Design review: a two-helix minibinder on the helical face of a Pseudomonadota protein

The binder covers a mostly helical surface. One target helix offers a greasy stripe, V5, V6, I9, F13, L14 and I17, with K2 at one end and D18, S21 and K25 at the other. A second helix adds E52, L53, A56, Y57, H59, G60, A63 and A64, then acidic D67. Basic R72, in a loop, and Y75 complete the site. The target is NODE_11, whole genome shotgun sequence, from Pseudomonadota, and the sequence shown may be a single domain of it. No binding was measured here: every structure and every outcome below is computed.

Target sequence: MKTTVVGLITPHFLRVIDLASQAEKGVQVDWHLRNEVAATVSSLAEQYNARELLTAYVHGLQAAAKDAGTHRKRYADMLGTAASLAAQEIERLD

The starting design has 84 residues. Its helix 1 supplies most of the interface: L9, Y10, F13, F16 and L17 lie against the target's nonpolar residues, while R14 and D25 form salt bridges with target D67 and R72. Helix 2 adds F57 and A60 against target L14, R53 paired with target D18, and E68 beside target V6.

Starting design: HLSKSAELLYKFFRRFLSIVGEEWDRLLDAAARVIAERGLSPEEAERLYRAVRRAFFERAQRIAEEMEEELEEEEREEEEEEAA

1. The first variant joined F13K + E68W, in helix 1 and helix 2. It was predicted to impair binding, so the parent sequence stayed. Binder F13 had rested on target F13, Y57 and G60, and E68 on target V6. Neither replacement settled into a reliable modelled position. Placing a charged lysine among nonpolar residues is a likely problem, but this pair alone cannot divide the blame.

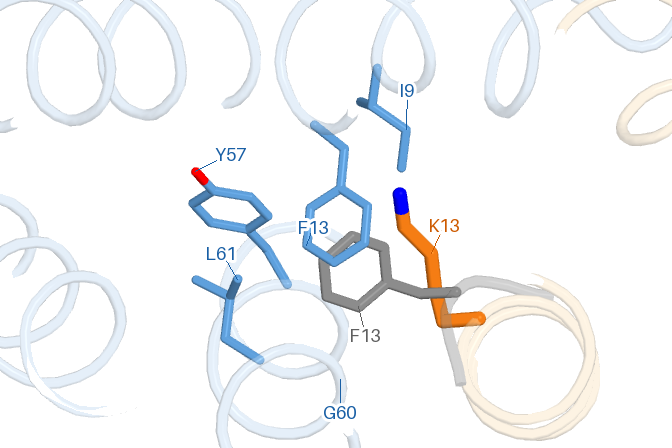
F13K in close-up, with the old side chain gray, the new one orange and target residues I9, F13, Y57, G60 and L61 blue. Dashes in these pictures mark polar contacts in a single prediction; the text follows the consensus of the predictions, so the two can differ.

2. F13K was then modelled alone. Predicted affinity decreased again, and the parent sequence was kept. The aromatic contacts with target F13, Y57 and G60 gave way to a lysine with no dependable placement. This mutation is therefore enough to weaken the predicted complex by itself, probably because a charged side chain suits this greasy patch poorly.

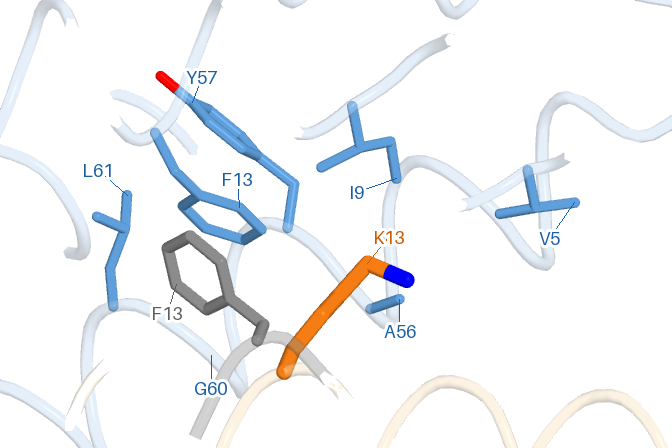
F13K in close-up, with target residues F13, A56, Y57 and G60 among those drawn.

3. D25W changed a helix 1 residue near the target's R72 loop. Predicted affinity stayed about level, and the mutation was not carried forward. D25 had formed a salt bridge with target R72; the tryptophan instead lay against target S21, E24, R72 and Y75. Those broader contacts may have made up for the lost charge pair, although binder Y10 also gave up its contacts with target G60 and A63.

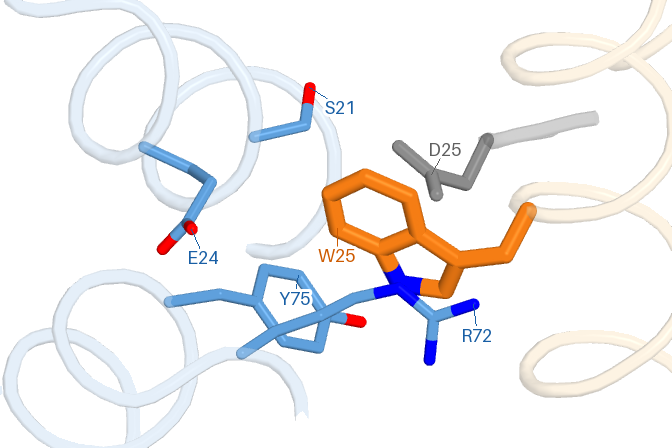
D25W in close-up, with target residues S21, E24, R72 and Y75.

4. E72D shortened an acidic side chain near the end of helix 2. It made no clear difference to predicted binding, and the parent sequence remained in place. E72 had only grazed target K2, and D72 only grazed T3. Keeping the same charge at such a marginal contact plausibly explains the small effect.

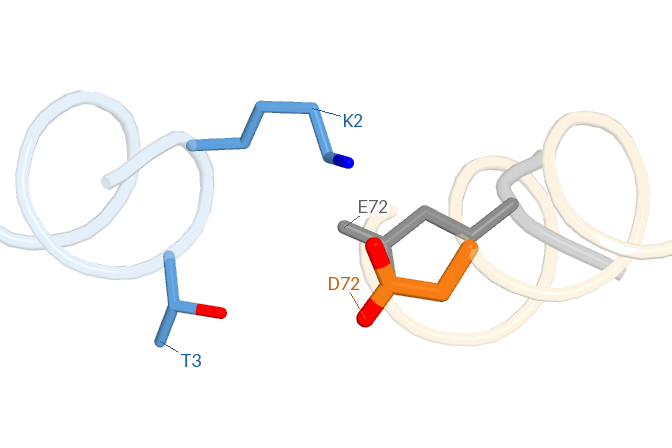
E72D in close-up, with target residues K2 and T3.

5. A6N + F16G altered two helix 1 positions. Predicted affinity decreased sharply, and the variant was dropped. A6 had touched target E52, and F16 had covered target L14; neither new residue had a trustworthy modelled contact. Glycine has no side chain to replace the phenylalanine's nonpolar surface, which may have contributed, but the two effects were not separated.

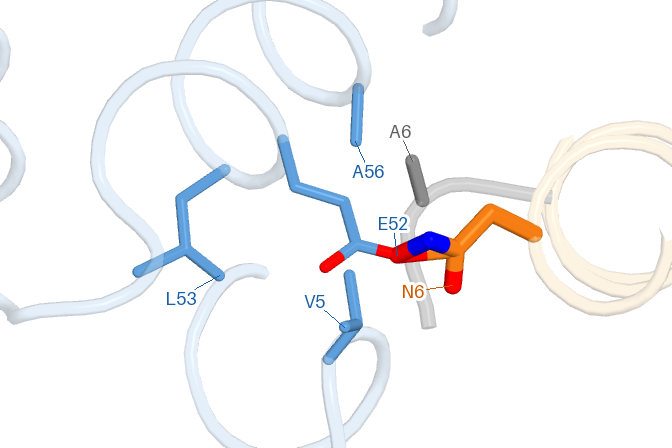
A6N in close-up, with target residues V5, E52, L53 and A56.

6. L2W + Y10F paired a loop mutation with one in helix 1. This variant was predicted to improve binding and became the new parent sequence. L2 had made only slight contact with target E52, whereas W2 lay against H59. F10 kept the contacts of Y10 with target H59, G60 and A63, so the tyrosine hydroxyl was probably not essential there. The gain belongs to the pair.

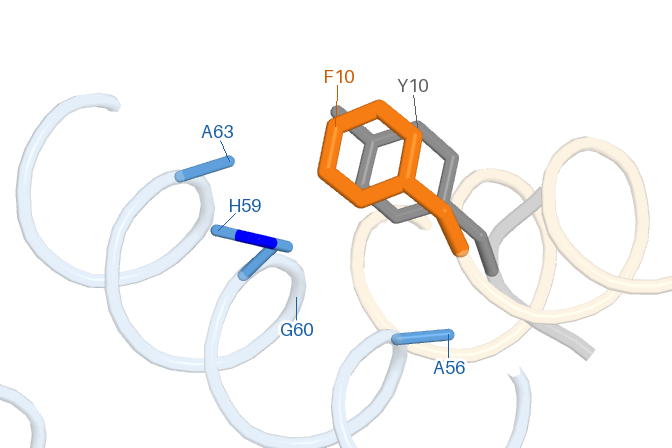
Y10F in close-up, with target residues A56, H59, G60 and A63.

7. L28A + F56D trimmed one nonpolar side chain in helix 1 and replaced another in helix 2 with an acid. Binding was predicted to suffer, and the parent sequence stayed. L28 had lightly touched target D18, S21 and K25, but A28 reached only K25. F56 had covered target L14, and D56 kept no lasting contact. Losing nonpolar surface is a reasonable explanation, with the shares unknown.

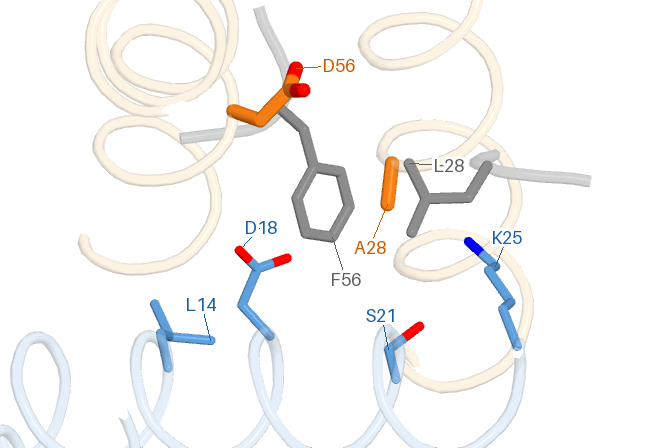
L28A and F56D in close-up, with target residues L14, D18, S21 and K25.

8. L28F enlarged the same helix 1 position instead. Predicted affinity decreased, so this mutation was set aside. L28 had brushed target D18, S21 and K25; F28 brushed only K25. The larger ring may fit this partly polar edge less well than leucine.

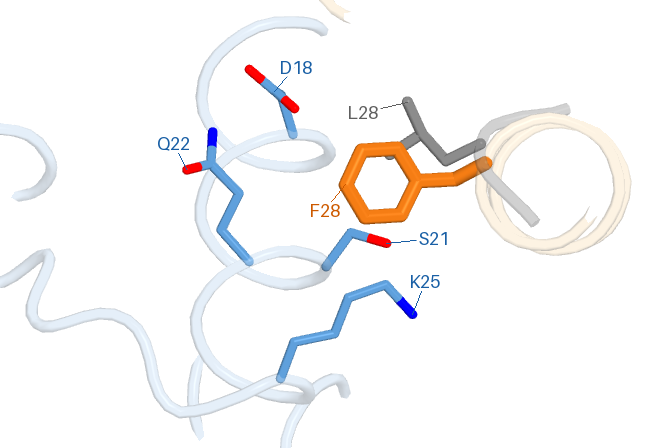
L28F in close-up, with target residues D18, S21, Q22 and K25.

9. E68F replaced an acid with an aromatic residue in helix 2. It was predicted to improve binding and was carried forward. E68 had contacted target M1 and V6 and hydrogen-bonded to the backbone of K2. F68 gave up that hydrogen bond but lay against target K2 and V6. An aromatic ring probably suits nonpolar V6 better than a charged acid does.

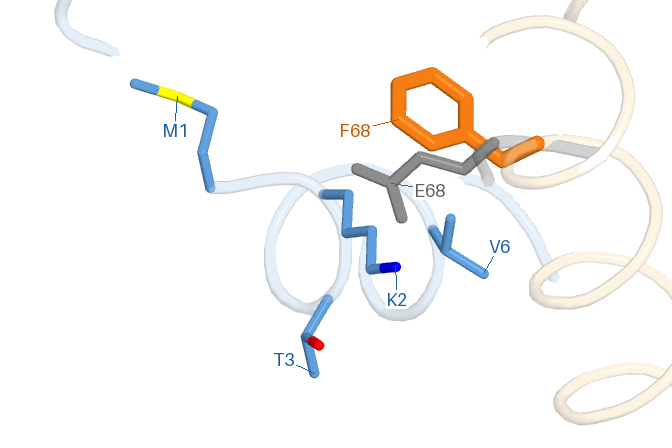
E68F in close-up, with target residues M1, K2, T3 and V6.

10. L9H put a more polar ring into helix 1. Predicted affinity hardly moved, and the parent sequence was retained. L9 had touched target V5, E52 and L53, while H9 kept only L53. The contacts alone do not explain why this loss cost so little.

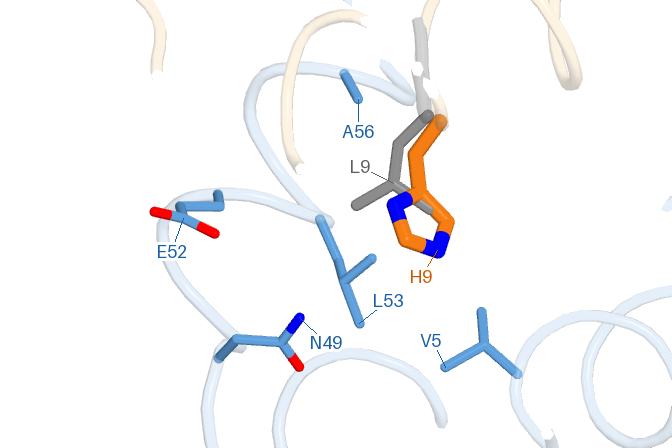
L9H in close-up, with target residues V5, N49, E52, L53 and A56.

11. R14N + E22Q removed a positive and a negative charge from helix 1. The variant was predicted to impair binding severely and was rejected. R14 had rested on target A63 and formed a salt bridge with D67; N14 only skimmed A63. E22 had made slight contact with target R72, and Q22 made none that lasted. Loss of the R14 charge pair is a plausible cause, though E22Q was not tested separately.

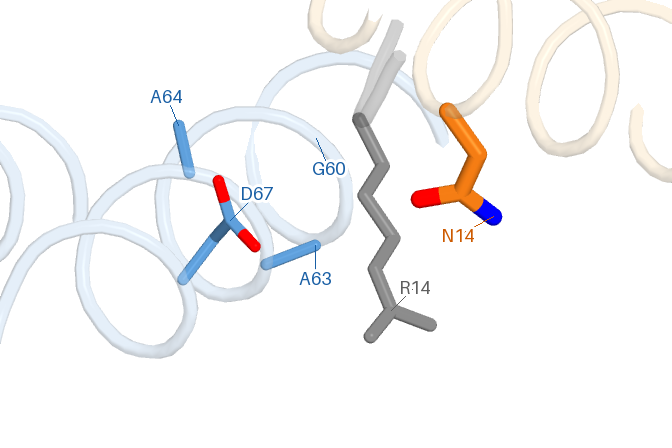
R14N in close-up, with target residues G60, A63, A64 and D67.

12. D29V + F68L changed one residue in each helix. The prediction was close to neutral, and the parent sequence held. D29 had formed a salt bridge with target K25, which V29 could not replace. L68 stayed loosely near target M1, K2, V5 and V6, where F68 had rested on K2 and V6. Leucine remains nonpolar, which may have limited the cost, but opposing effects within the pair cannot be ruled out.

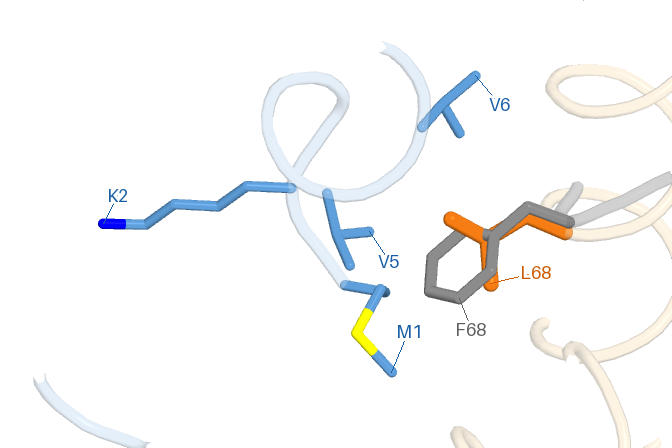
F68L in close-up, with target residues M1, K2, V5 and V6.

13. A6V added a little nonpolar bulk to helix 1. Predicted affinity was much the same, so the mutation was not adopted. Both A6 and V6 lay against target E52. Binder W2 gained contact with E52, but S3 and S5 lost their hydrogen bonds to it; these changes may have balanced.

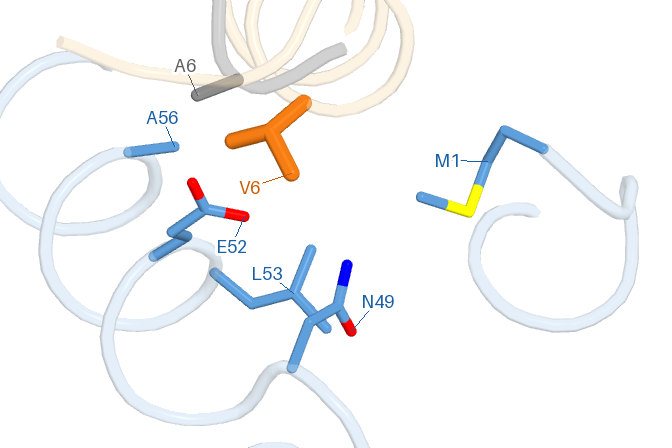
A6V in close-up, with target residues M1, N49, E52, L53 and A56.

14. E69D shortened an acid in helix 2. No meaningful change in affinity was predicted, and the parent sequence continued. Neither E69 nor D69 held a lasting target contact, and the charge was preserved, so a small effect is unsurprising.

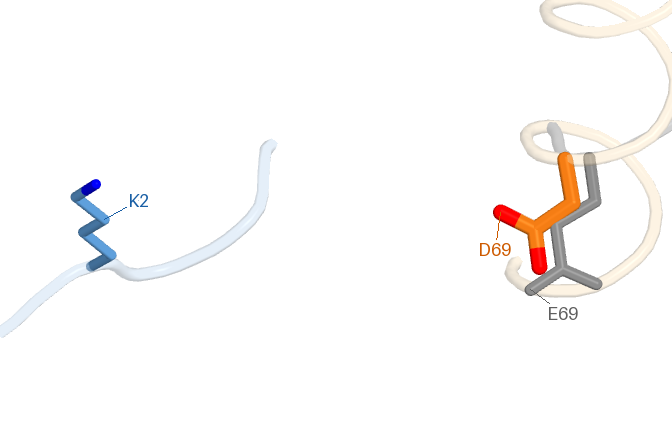
E69D in close-up, with target residue K2.

15. A6L placed a larger nonpolar side chain at the helix 1 position. It was predicted to improve binding and became the parent sequence. A6 had touched only target E52, whereas L6 also reached T55 and A56. The added nonpolar surface probably helped, particularly beside A56.

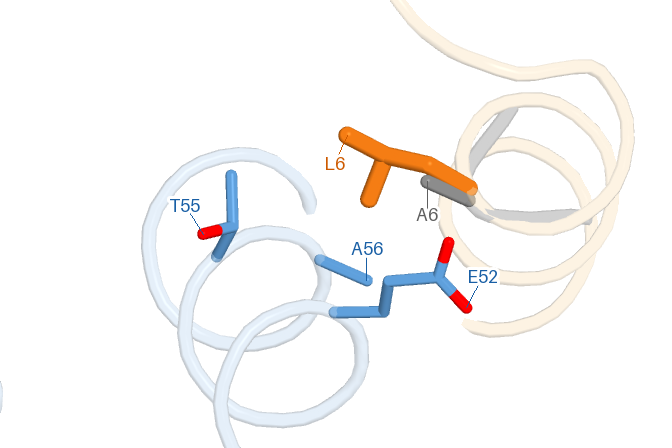
A6L in close-up, with target residues E52, T55 and A56.

16. S18T + D25G combined two helix 1 mutations. Predicted affinity increased, and both were carried forward. T18 kept the hydrogen bond and close contact that S18 had made with target D67. G25 lost D25's salt bridge with target R72, leaving only faint contact with S21 and R72. Elsewhere, binder Y49 gained hydrogen bonds to target D18 and Q22. These may have helped, but the contacts do not show which mutation was responsible.

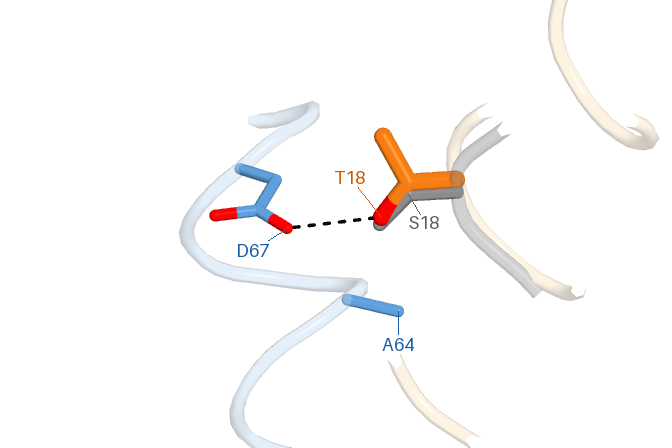
S18T in close-up, with target residues A64 and D67.

17. S5E + E58K altered one position in each helix. Predicted binding was roughly unchanged, and the parent sequence stayed. S5 had hydrogen-bonded to target E52; E5 hydrogen-bonded to N49 instead but placed a like charge near E52. The new bond may have offset that repulsion. Position 58 had no lasting target contact before or after.

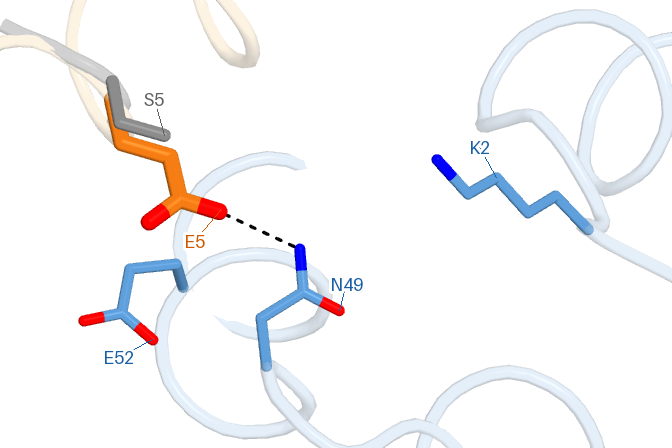
S5E in close-up, with target residues K2, N49 and E52.

18. L28F was modelled again, now in the improved background. Predicted affinity decreased once more, and the parent sequence was kept. L28 had rested on target S21, while F28 only skimmed D18 and K25. Binder Y49 also lost its hydrogen bonds to target D18 and Q22, a plausible part of the cost.

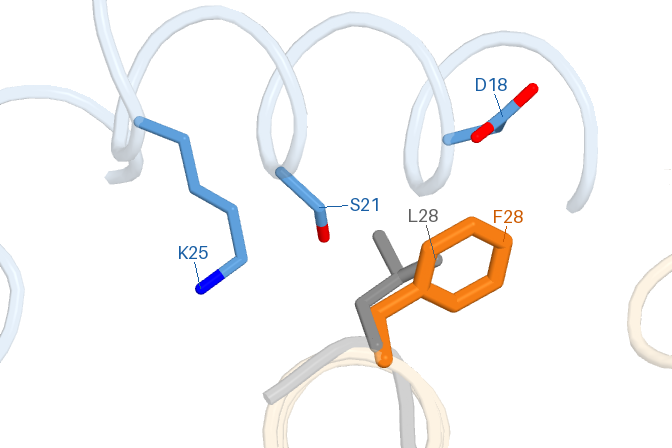
L28F in close-up, with target residues D18, S21 and K25.

The best design was therefore the variant from paragraph 16, carrying L2W, A6L, Y10F, S18T, D25G and E68F. Its predicted affinity was far higher than that of the starting design.

Final design: HWSKSLELLFKFFRRFLTIVGEEWGRLLDAAARVIAERGLSPEEAERLYRAVRRAFFERAQRIAEEMFEELEEEEREEEEEEAA

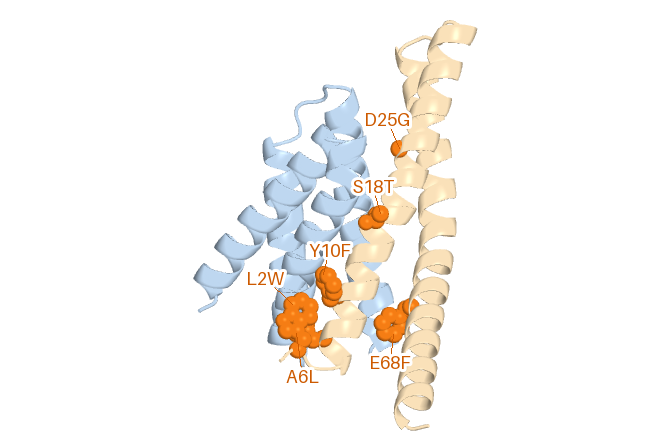
The whole final complex, with the target pale blue, the binder pale orange and the side chains that differ from the start shown as orange spheres.

What this target wants from a binder

The predictions favor a nonpolar helix 1 face, with L6, F10, F13, F16 and L17 set against the target's own greasy residues. Position 13 should stay aromatic or at least nonpolar, since lysine alone weakened predicted binding. At position 6, leucine was favored, while valine was neutral. Position 9 tolerated histidine.

Helix 2 should present nonpolar side chains, such as F56 and F57, to target L14. Phenylalanine at position 68 was favored over glutamate beside K2 and V6; leucine there was tested only alongside D29V.

Charge belongs at the edges. R14 facing target D67 and R53 facing target D18 are worth keeping, although R14N was tested only with E22Q. The D25 salt bridge with target R72 seems dispensable: tryptophan there was neutral, and glycine was part of an improved pair. The separate contributions of L2W and Y10F, and of S18T and D25G, remain open.

The main things to avoid are a charge in place of F13 and phenylalanine at position 28, which lowered predicted affinity in two backgrounds. Removing F16 or F56 also looks risky, but each was lost only in combination with another mutation.